The target is a DUF6150 family protein from Flavobacterium: MKKILFTTCFLISFCGYSQEYHIDNTNINSFKVYEVNAPEQADVFVFFVKNKGQINKKYCWFIGKRTATSSPIRYVYFPQQADLKIYRVKIKEQAGYKKGG

The starting minibinder was: GFNLLFYNKKGETRLAAYYDDGKLYNKAYQSDDKDPKSSAEAEREGDRIKIKLYDKDGKLLKTYTIKDKDEDQNMIDIYFDQ

Modelled complex:
């Protein structure tokens, strides 16, 4: 029965899989982000790690080459077009801060 | 490797690309710059990386020099100084 194995892999994939991206402006399904210059305008704080092996929590993002595990992302021109407004932080411990939260 | 984000004076992202080992990948243009020839190219020179920006007509606009090893995150911001 392969369904039980899917359940376990599915949970692991949710935690680790969504932090690895590649920029793709041609993909209609690319996750749309807008980087704000003021932290109070952001939905969440993001720390950009230098390689995918450094992803150790949510909102520690790696953007690199397209791979089998990376998800498409694009930077949009206007904040109202974005699925998520992010504020880039320089301290990994600050990643994941959300307004109100 | 690291990502290069090029901004105009308004702070709007005009070009994004991933640099790795002398090449640019995933080149992405915002707004009016859809032609790859109106983009950036990378060239390694020792421990330095030259990033050449071209306009849509293929004319060289500017050259930036970056150290291959960077202390920053995997994102490097470059502002056009027109």
């Amino acid at each position: 029965m392969k369904k039980i194995l899917f359940t376990t892999c599915f949970l692991i994939s949710f935690c680790g899989y969504s932090q690895e991206y590649h920029i793709d402006n041609t993909n209609i399904n690319s996750f749309k982000v807008y980087e704000v210059n003021a932290p109070e305008q952001a939905d969440v704080f993001v720390f950009f790690v230098k390689n995918k092996g450094q992803i150790n929590k949510k909102y520690c993002w790696f953007i690199g080459k397209r791979t089998a595990t990376s998800s498409p992302i694009r930077y949009v021109y206007f904040p109202q077009q974005a699925d998520l407004k992010i504020y880039r932080v320089k301290i990994k411990e600050q990643a994941g801060y959300k307004k109100g939260g | 490797g690291f990502n290069l984000l090029f901004y105009n004076k308004k702070g709007e992202t005009r070009l994004a690309a991933y640099y790795d080992d002398g090449k640019l990948y995933n080149k992405a243009y915002q707004s009016d710059d859809k032609d790859p020839k109106s983009s950036a190219e990378a060239e390694r020179e020792g421990d330095r990386i030259k990033i050449k920006l071209y306009d849509k007509d293929g004319k060289l606009l500017k050259t930036y020099t970056i150290k291959d090893k960077d202390e920053d995150q995997n994102m490097i911001d470059i502002y056009f100084d027109q």

Every structure and binding outcome here is a computer prediction, and none was measured.

The first design brought two substitutions to the binder's first strand, p.Asn3Leu and p.Tyr7Arg. Its predicted binding strength was higher than that of the start. Leu3 gave up a hydrogen bond to the backbone of target Ile63, but rested against both Ile63 and Ile23. Arg7 traded a hydrogen bond with target Arg88 for a salt bridge with Glu35, although it lay near Arg88's like charge. The binder's backbone also gained hydrogen bonds to target Asn25 and Asn37. Neither substitution could be credited alone, and both went into the template, the best design so far, on which the next was built.

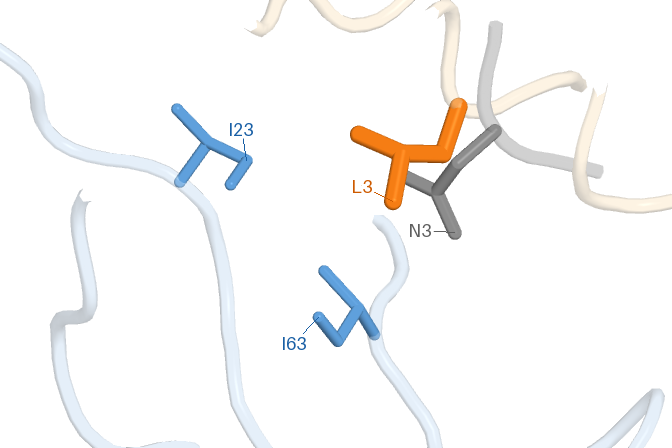
Here is p.Asn3Leu beside target Ile23 and Ile63, with the old side chain gray, the new one orange and target residues blue. These views use one predicted model apiece and draw its polar contacts as dashes; the description keeps to bonds found in a majority of the models.

Next came two loop substitutions, p.Glu12His and p.Asn74Phe. They were predicted to be strongly unfavorable for binding. Binder Glu12 had only grazed target Tyr34, whereas Asn74 had hydrogen-bonded to the backbone of target Val49 and leaned on Lys50. Phenylalanine cannot make that bond, a possible cause, but the variant had no reliable pose to inspect.

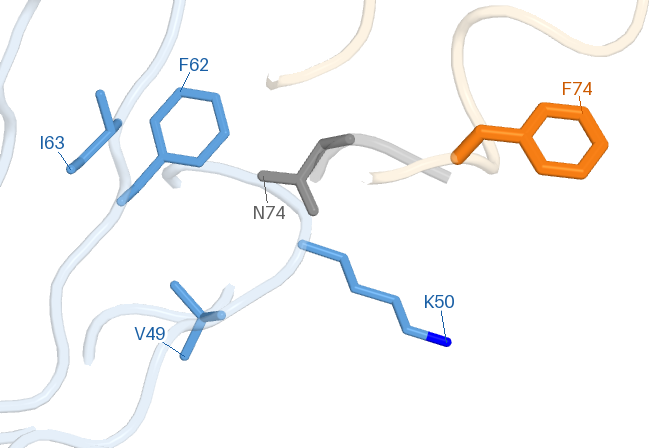
This overlay on the template's pose shows p.Asn74Phe near target Val49, Lys50, Phe62 and Ile63.

With p.Arg7Val and p.Tyr29Gln, the design was modelled to bind worse than the template. Val7 lost the salt bridge to target Glu35. In the binder's loop, Gln29 kept neither tyrosine's contact with target Asn25 nor its hydrogen bond to the Tyr75 backbone. Either position could have been responsible.

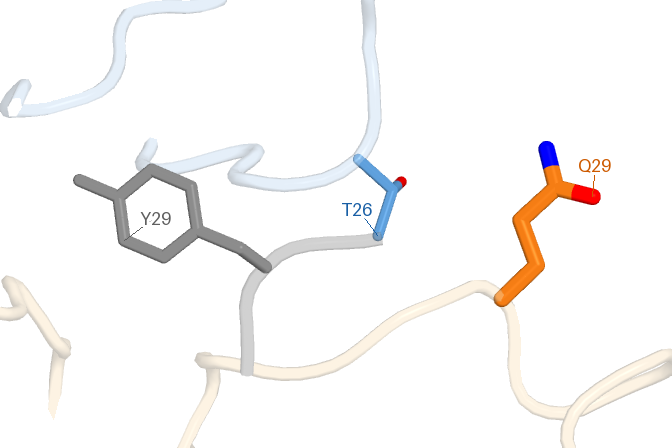
Here p.Tyr29Gln appears with target Thr26, the old binder superimposed on the new pose.

For p.Tyr18Asp with p.Asn26Lys, computed binding strength was far below the template's. Tyr18, on the binder's second strand, had covered target Gly64 and Lys65, while loop residue Asn26 had hydrogen-bonded to target Ile23 and Asn25. No trustworthy pose emerged, perhaps because charged side chains replaced both a broad ring and a compact amide.

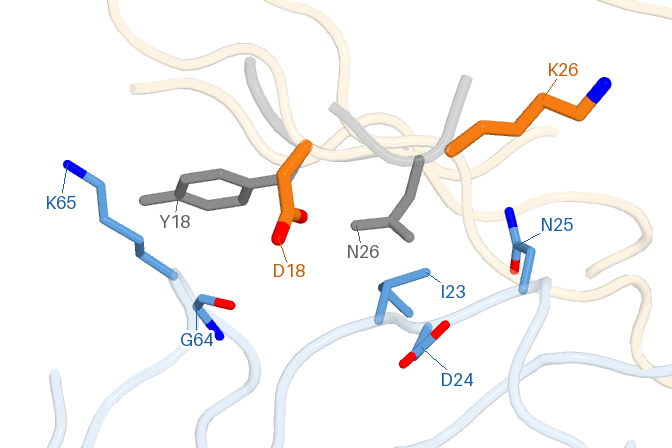
Overlaid on the template's pose, p.Tyr18Asp and p.Asn26Lys appear with target Ile23, Asn25, Gly64 and Lys65.

The pair p.Ala28Lys and p.Asp72Ile was highly unfavorable for predicted binding. The binder's Ala28, in a loop, had just brushed target Asn25 and Thr26, and its helical Asp72 had scarcely reached target Lys50. The variant could not be placed with confidence, and such light contacts did not explain why.

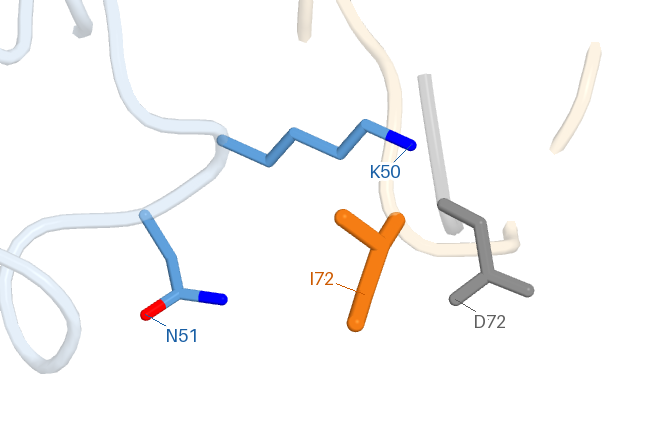
This is p.Asp72Ile, set on the template's pose, with target Lys50 and Asn51.

Compared with the template, a design carrying p.Asn26Arg and p.Asp72Gln was expected to bind far worse. Binder Asp72 had little contact to lose, but Asn26 had nestled against target Ile23 and bonded to its backbone. Arginine, like lysine before it, may have been too long for that spot, though the pose was uncertain and neither was tried alone.

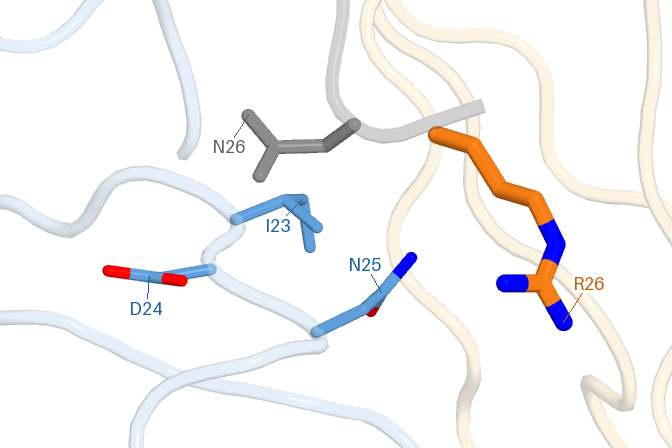
Target Ile23, Asp24 and Asn25 accompany p.Asn26Arg, superimposed on the template's pose.

With p.Leu5Tyr and p.Thr13Ile, modelled binding strength fell far below the template's. Both original residues, on the binder's first strand and the following loop, had rested on target Tyr75. Tyr5 added a hydrogen bond to it, and Ile13 also reached target Glu35. However, the binder shifted, losing its Pro36 contact with target Tyr77 and its Asn74 bond to target Val49. Extra bulk may have pushed it out of place.

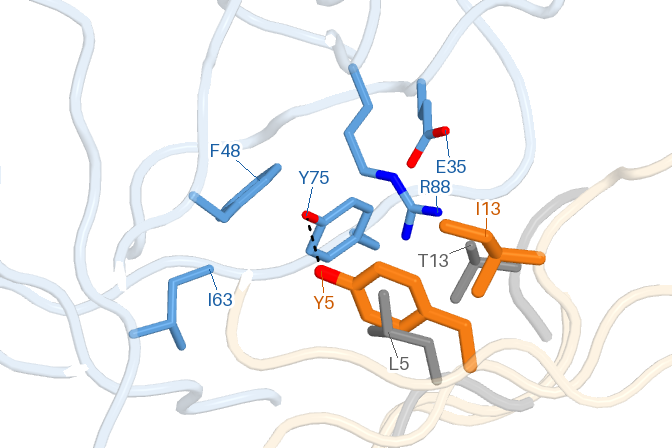
Here p.Leu5Tyr and p.Thr13Ile are drawn with target Glu35, Phe48, Ile63, Tyr75 and Arg88.

Two prolines, p.Ala16Pro and p.Ala28Pro, were computed to be unfavorable for binding. Ala16, on the binder's second strand, had fitted against target Ile23 and Tyr75, with its backbone hydrogen-bonded to Asn25. Pro16 kept only glancing contacts, and Pro28 had no lasting ones. Proline lacks an amide hydrogen and suits strands poorly, which may explain the lost bond.

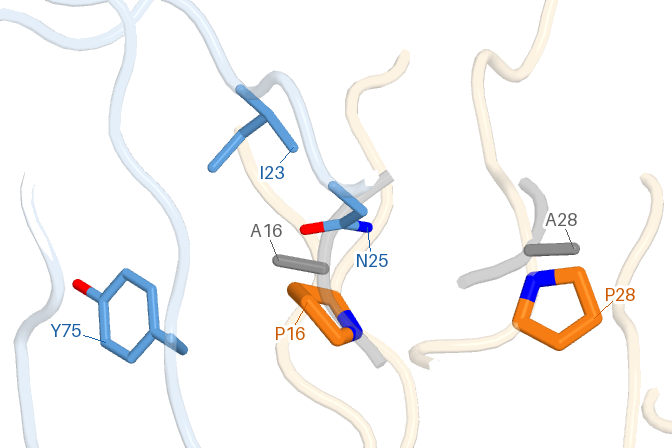
This view shows p.Ala16Pro and p.Ala28Pro with target Ile23, Asn25 and Tyr75.

The design with p.Arg14Gly and p.Ala16Met was predicted to bind much worse than the template. Glycine removed a second-strand side chain that had lain against target Tyr77, while methionine may have crowded alanine's place by target Ile23 and Tyr75. Without a dependable pose, these remained guesses.

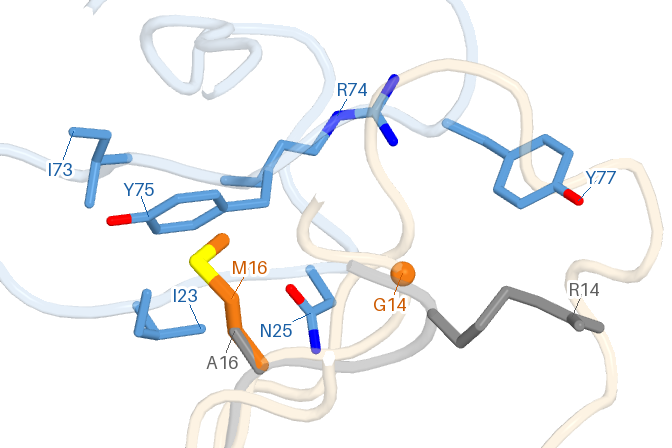
On the template's pose, p.Arg14Gly and p.Ala16Met are shown with target Ile23, Asn25, Tyr75 and Tyr77.

Expected binding strength for p.Ala16Ile with p.Asp72Leu was far lower than for the template, and the pose was unresolved. Binder Asp72 had been marginal at target Lys50, so a branched side chain in Ala16's close quarters was a plausible cause. Still, every design that changed Asp72 had fared badly, and it could not be ruled out.

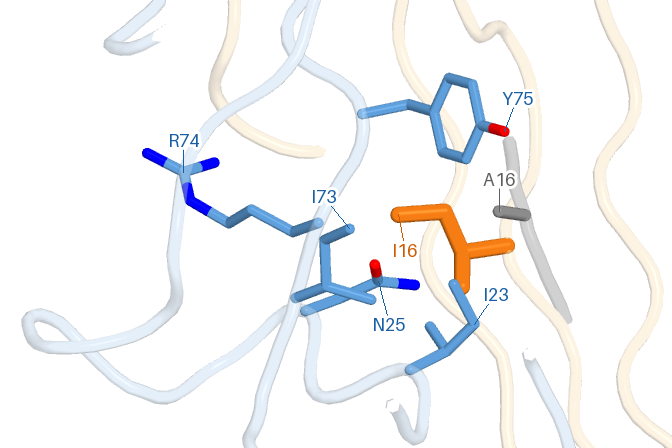
Here p.Ala16Ile is overlaid on the template's pose beside target Ile23, Asn25 and Tyr75.

Together, p.Leu3Phe and p.Tyr18Leu were very unfavorable for modelled binding. One enlarged the binder side chain facing target Ile23 and Ile63, and the other removed the ring over target Gly64 and Lys65. No convincing pose was found. Both designs lacking Tyr18 had dropped sharply, suggesting that a flat ring suited the exposed backbone around that glycine.

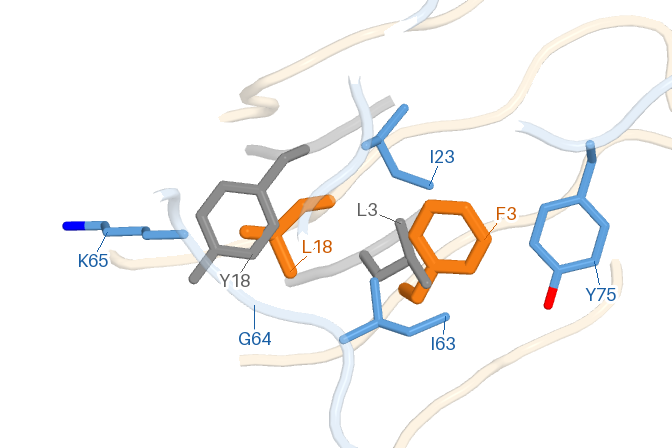
Target Ile23, Ile63, Gly64 and Lys65 are drawn with p.Leu3Phe and p.Tyr18Leu.

Next to the template, the p.Tyr29Leu and p.Asp77Gln design was computed to bind far worse. Leucine could not supply tyrosine's hydrogen bond to the target Tyr75 backbone. Glutamine removed the charge with which Asp77, on the binder's seventh strand, had paired with target Arg88. That salt bridge may have mattered greatly, but the variant's placement was too uncertain to tell.

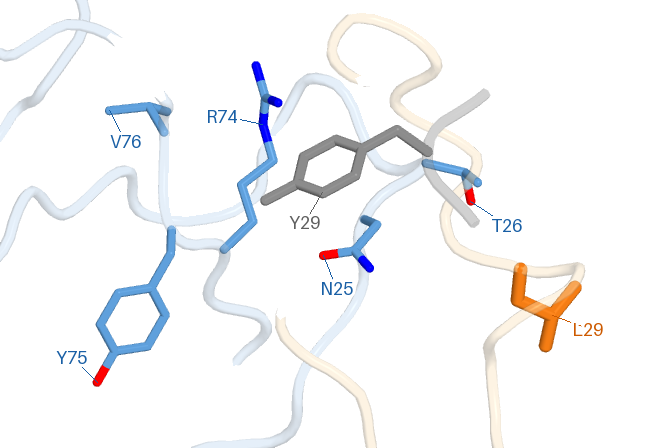
This overlay puts p.Tyr29Leu on the template's pose near target Asn25, Thr26 and Tyr75.

For p.Arg7Phe with p.Tyr29Arg, predicted binding strength was much lower than the template's, with no credible pose. Phenylalanine could not form Arg7's salt bridge to target Glu35, and arginine put a charge where Tyr29 had met target Asn25 and Tyr75. As with Val7, the missing bridge was one possible reason.

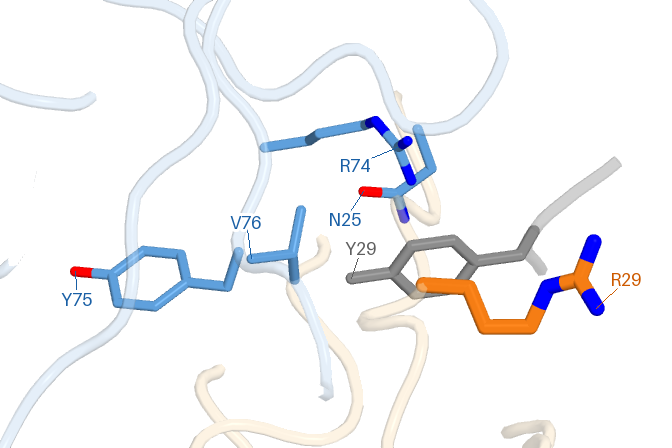
Set on the template's pose, p.Tyr29Arg appears with target Asn25, Arg74, Tyr75 and Val76.

Then came p.Leu3Asn, a return to the starting residue, with p.Ser38Leu. The pair was predicted to be favorable for binding. Asn3 kept leucine's contacts with target Ile23 and Ile63 and added a hydrogen bond to the Ile63 backbone. Binder Asn74 moved its own bond from target Val49 to Ile63, while binder Asp20 lost a salt bridge to target Lys65. In a loop, Leu38 skimmed target Tyr77, where serine had made no stable contact. The bonds to Ile63 offered a plausible explanation, though neither substitution was isolated. This design became the template.

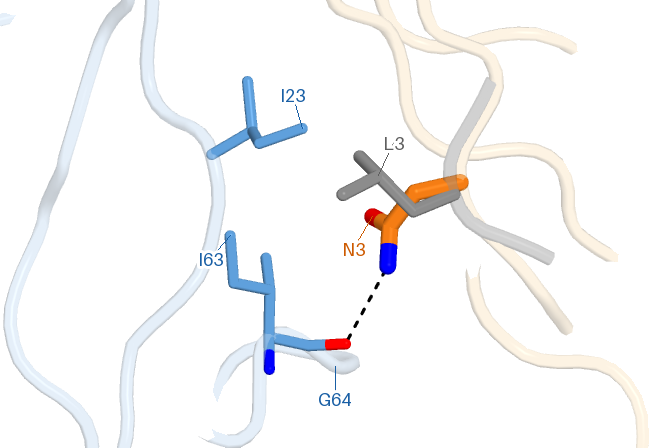
Here is p.Leu3Asn with target Ile23, Ile63 and Gly64.

Against this new template, the p.Ala16Ile and p.Gln30Gly design was expected to bind far worse. Ile16 still met target Ile23 and Tyr75 but lost the backbone hydrogen bond to Asn25, while loop position 30 stayed peripheral. The binder moved, shedding contacts at its Asn3, Lys10 and Thr13. This again suggested little room at position 16.

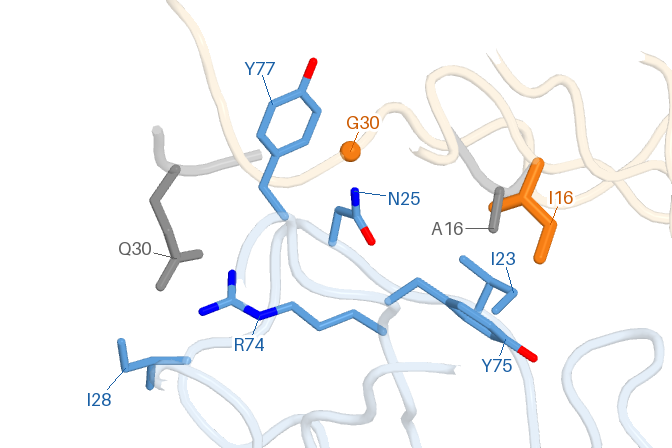
This view places p.Ala16Ile and p.Gln30Gly among target Ile23, Asn25, Tyr75 and Tyr77.

With p.Arg7Glu and p.Asn74Tyr, computed binding strength was far lower than the template's. Glu7 put a negative charge where arginine had paired with target Glu35. Tyr74 replaced a small amide that had fitted against target Lys50 and Phe62 and bonded to the Ile63 backbone. Repulsion and crowding were both plausible, but no reliable pose showed either.

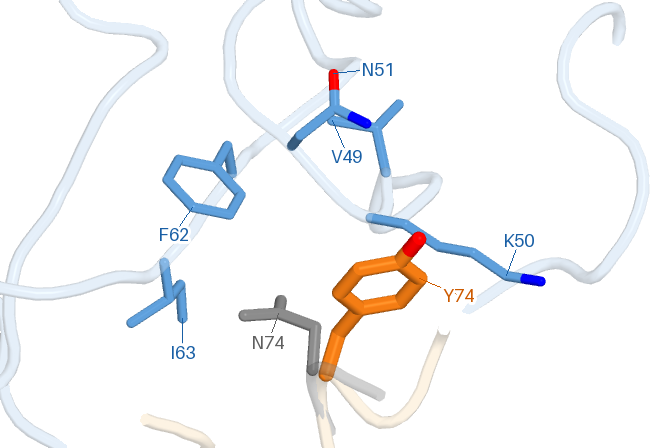
Superimposed on the template's pose, p.Asn74Tyr is shown with target Lys50, Phe62 and Ile63.

The substitutions p.Thr13Val and p.Tyr29Ala were favorable for modelled binding. Val13 rested on target Tyr75 as threonine had, and swapping a hydroxyl for a methyl may have suited that ring. Binder Tyr29 had only brushed target Asn25 and Tyr77 in this template, and alanine still brushed Tyr77, so the large side chain was evidently dispensable. The contacts changed too little to settle the cause. Both substitutions entered the template.

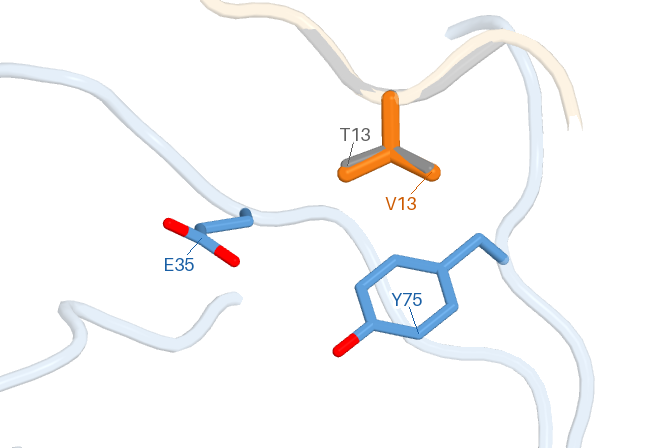
Here p.Thr13Val appears beside target Glu35 and Tyr75.

The design with p.Val13Ile and p.Lys34Phe was predicted to bind about as well as that template. Ile13 added contact with target Glu35, but binder Leu5 came away from target Tyr75. In a loop, Phe34 gave up lysine's contact with target Phe78 and merely grazed Tyr77. Neither substitution was kept. Isoleucine's tolerance here pointed to Tyr5 as the likelier problem in the earlier Ile13 design.

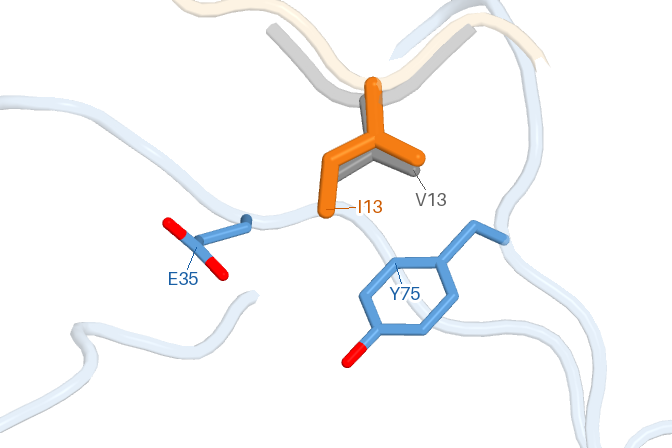
Target Glu35 and Tyr75 are shown with p.Val13Ile.

For p.Glu12Gln with p.Asp35Lys, expected binding strength was roughly level with the template's. Gln12 preserved the hydrogen bond to target Tyr34, suggesting that no charge was needed there. Loop residue Lys35 lost aspartate's contact with target Tyr77, and its neighbors Lys34 and Pro36 also let go of the target. Binder Lys37 settled on Tyr77 instead, perhaps compensating. The template stayed unchanged.

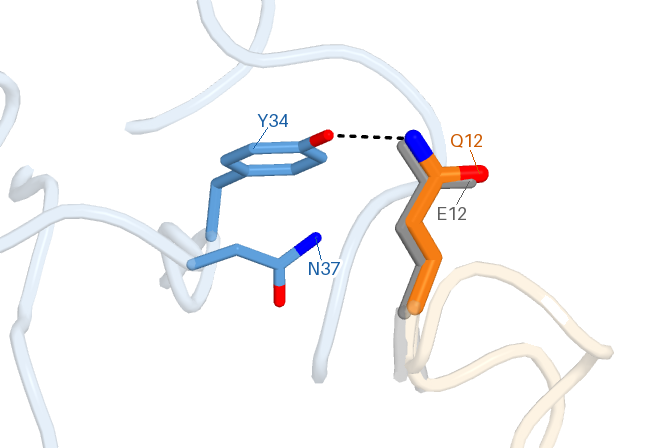
This is p.Glu12Gln with target Tyr34 and Asn37.

The best design overall therefore carried p.Tyr7Arg, p.Thr13Val, p.Tyr29Ala and p.Ser38Leu, and was predicted to bind far better than the start: GFNLLFRNKKGEVRLAAYYDDGKLYNKAAQSDDKDPKLSAEAEREGDRIKIKLYDKDGKLLKTYTIKDKDEDQNMIDIYFDQ

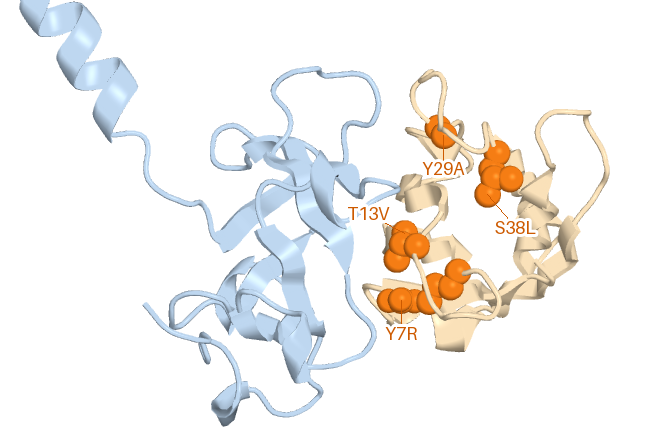
The whole final complex shows the target in pale blue, the binder in pale orange and side chains differing from the start as orange spheres.

So what did this target want? The predictions favored compact binder residues against its hydrophobic patch: Leu5 and Val13 on target Tyr75, and especially Ala16 against target Ile23 and Tyr75. They favored short amides able to reach the target's backbone, with binder Asn3 and Asn74 bonding to Ile63, and binder Asn26 to Ile23 and Asn25. The best design also kept Tyr18 over target Gly64 and Lys65, Arg14 against target Tyr77, and Met75 on target Phe48 and Ile63. Its charges were complementary, pairing Arg7 with target Glu35 and Asp77 with target Arg88.

Binder positions 12, 34 and 35 tolerated some change, and alanine sufficed at 29. Since substitutions came in pairs, individual blame remained an inference. Even so, the predictions argued against bulk or proline at 16, long basic side chains at 26, aromatic rings at 3, 5 or 74, and giving up Tyr18, Arg7 or Asp77.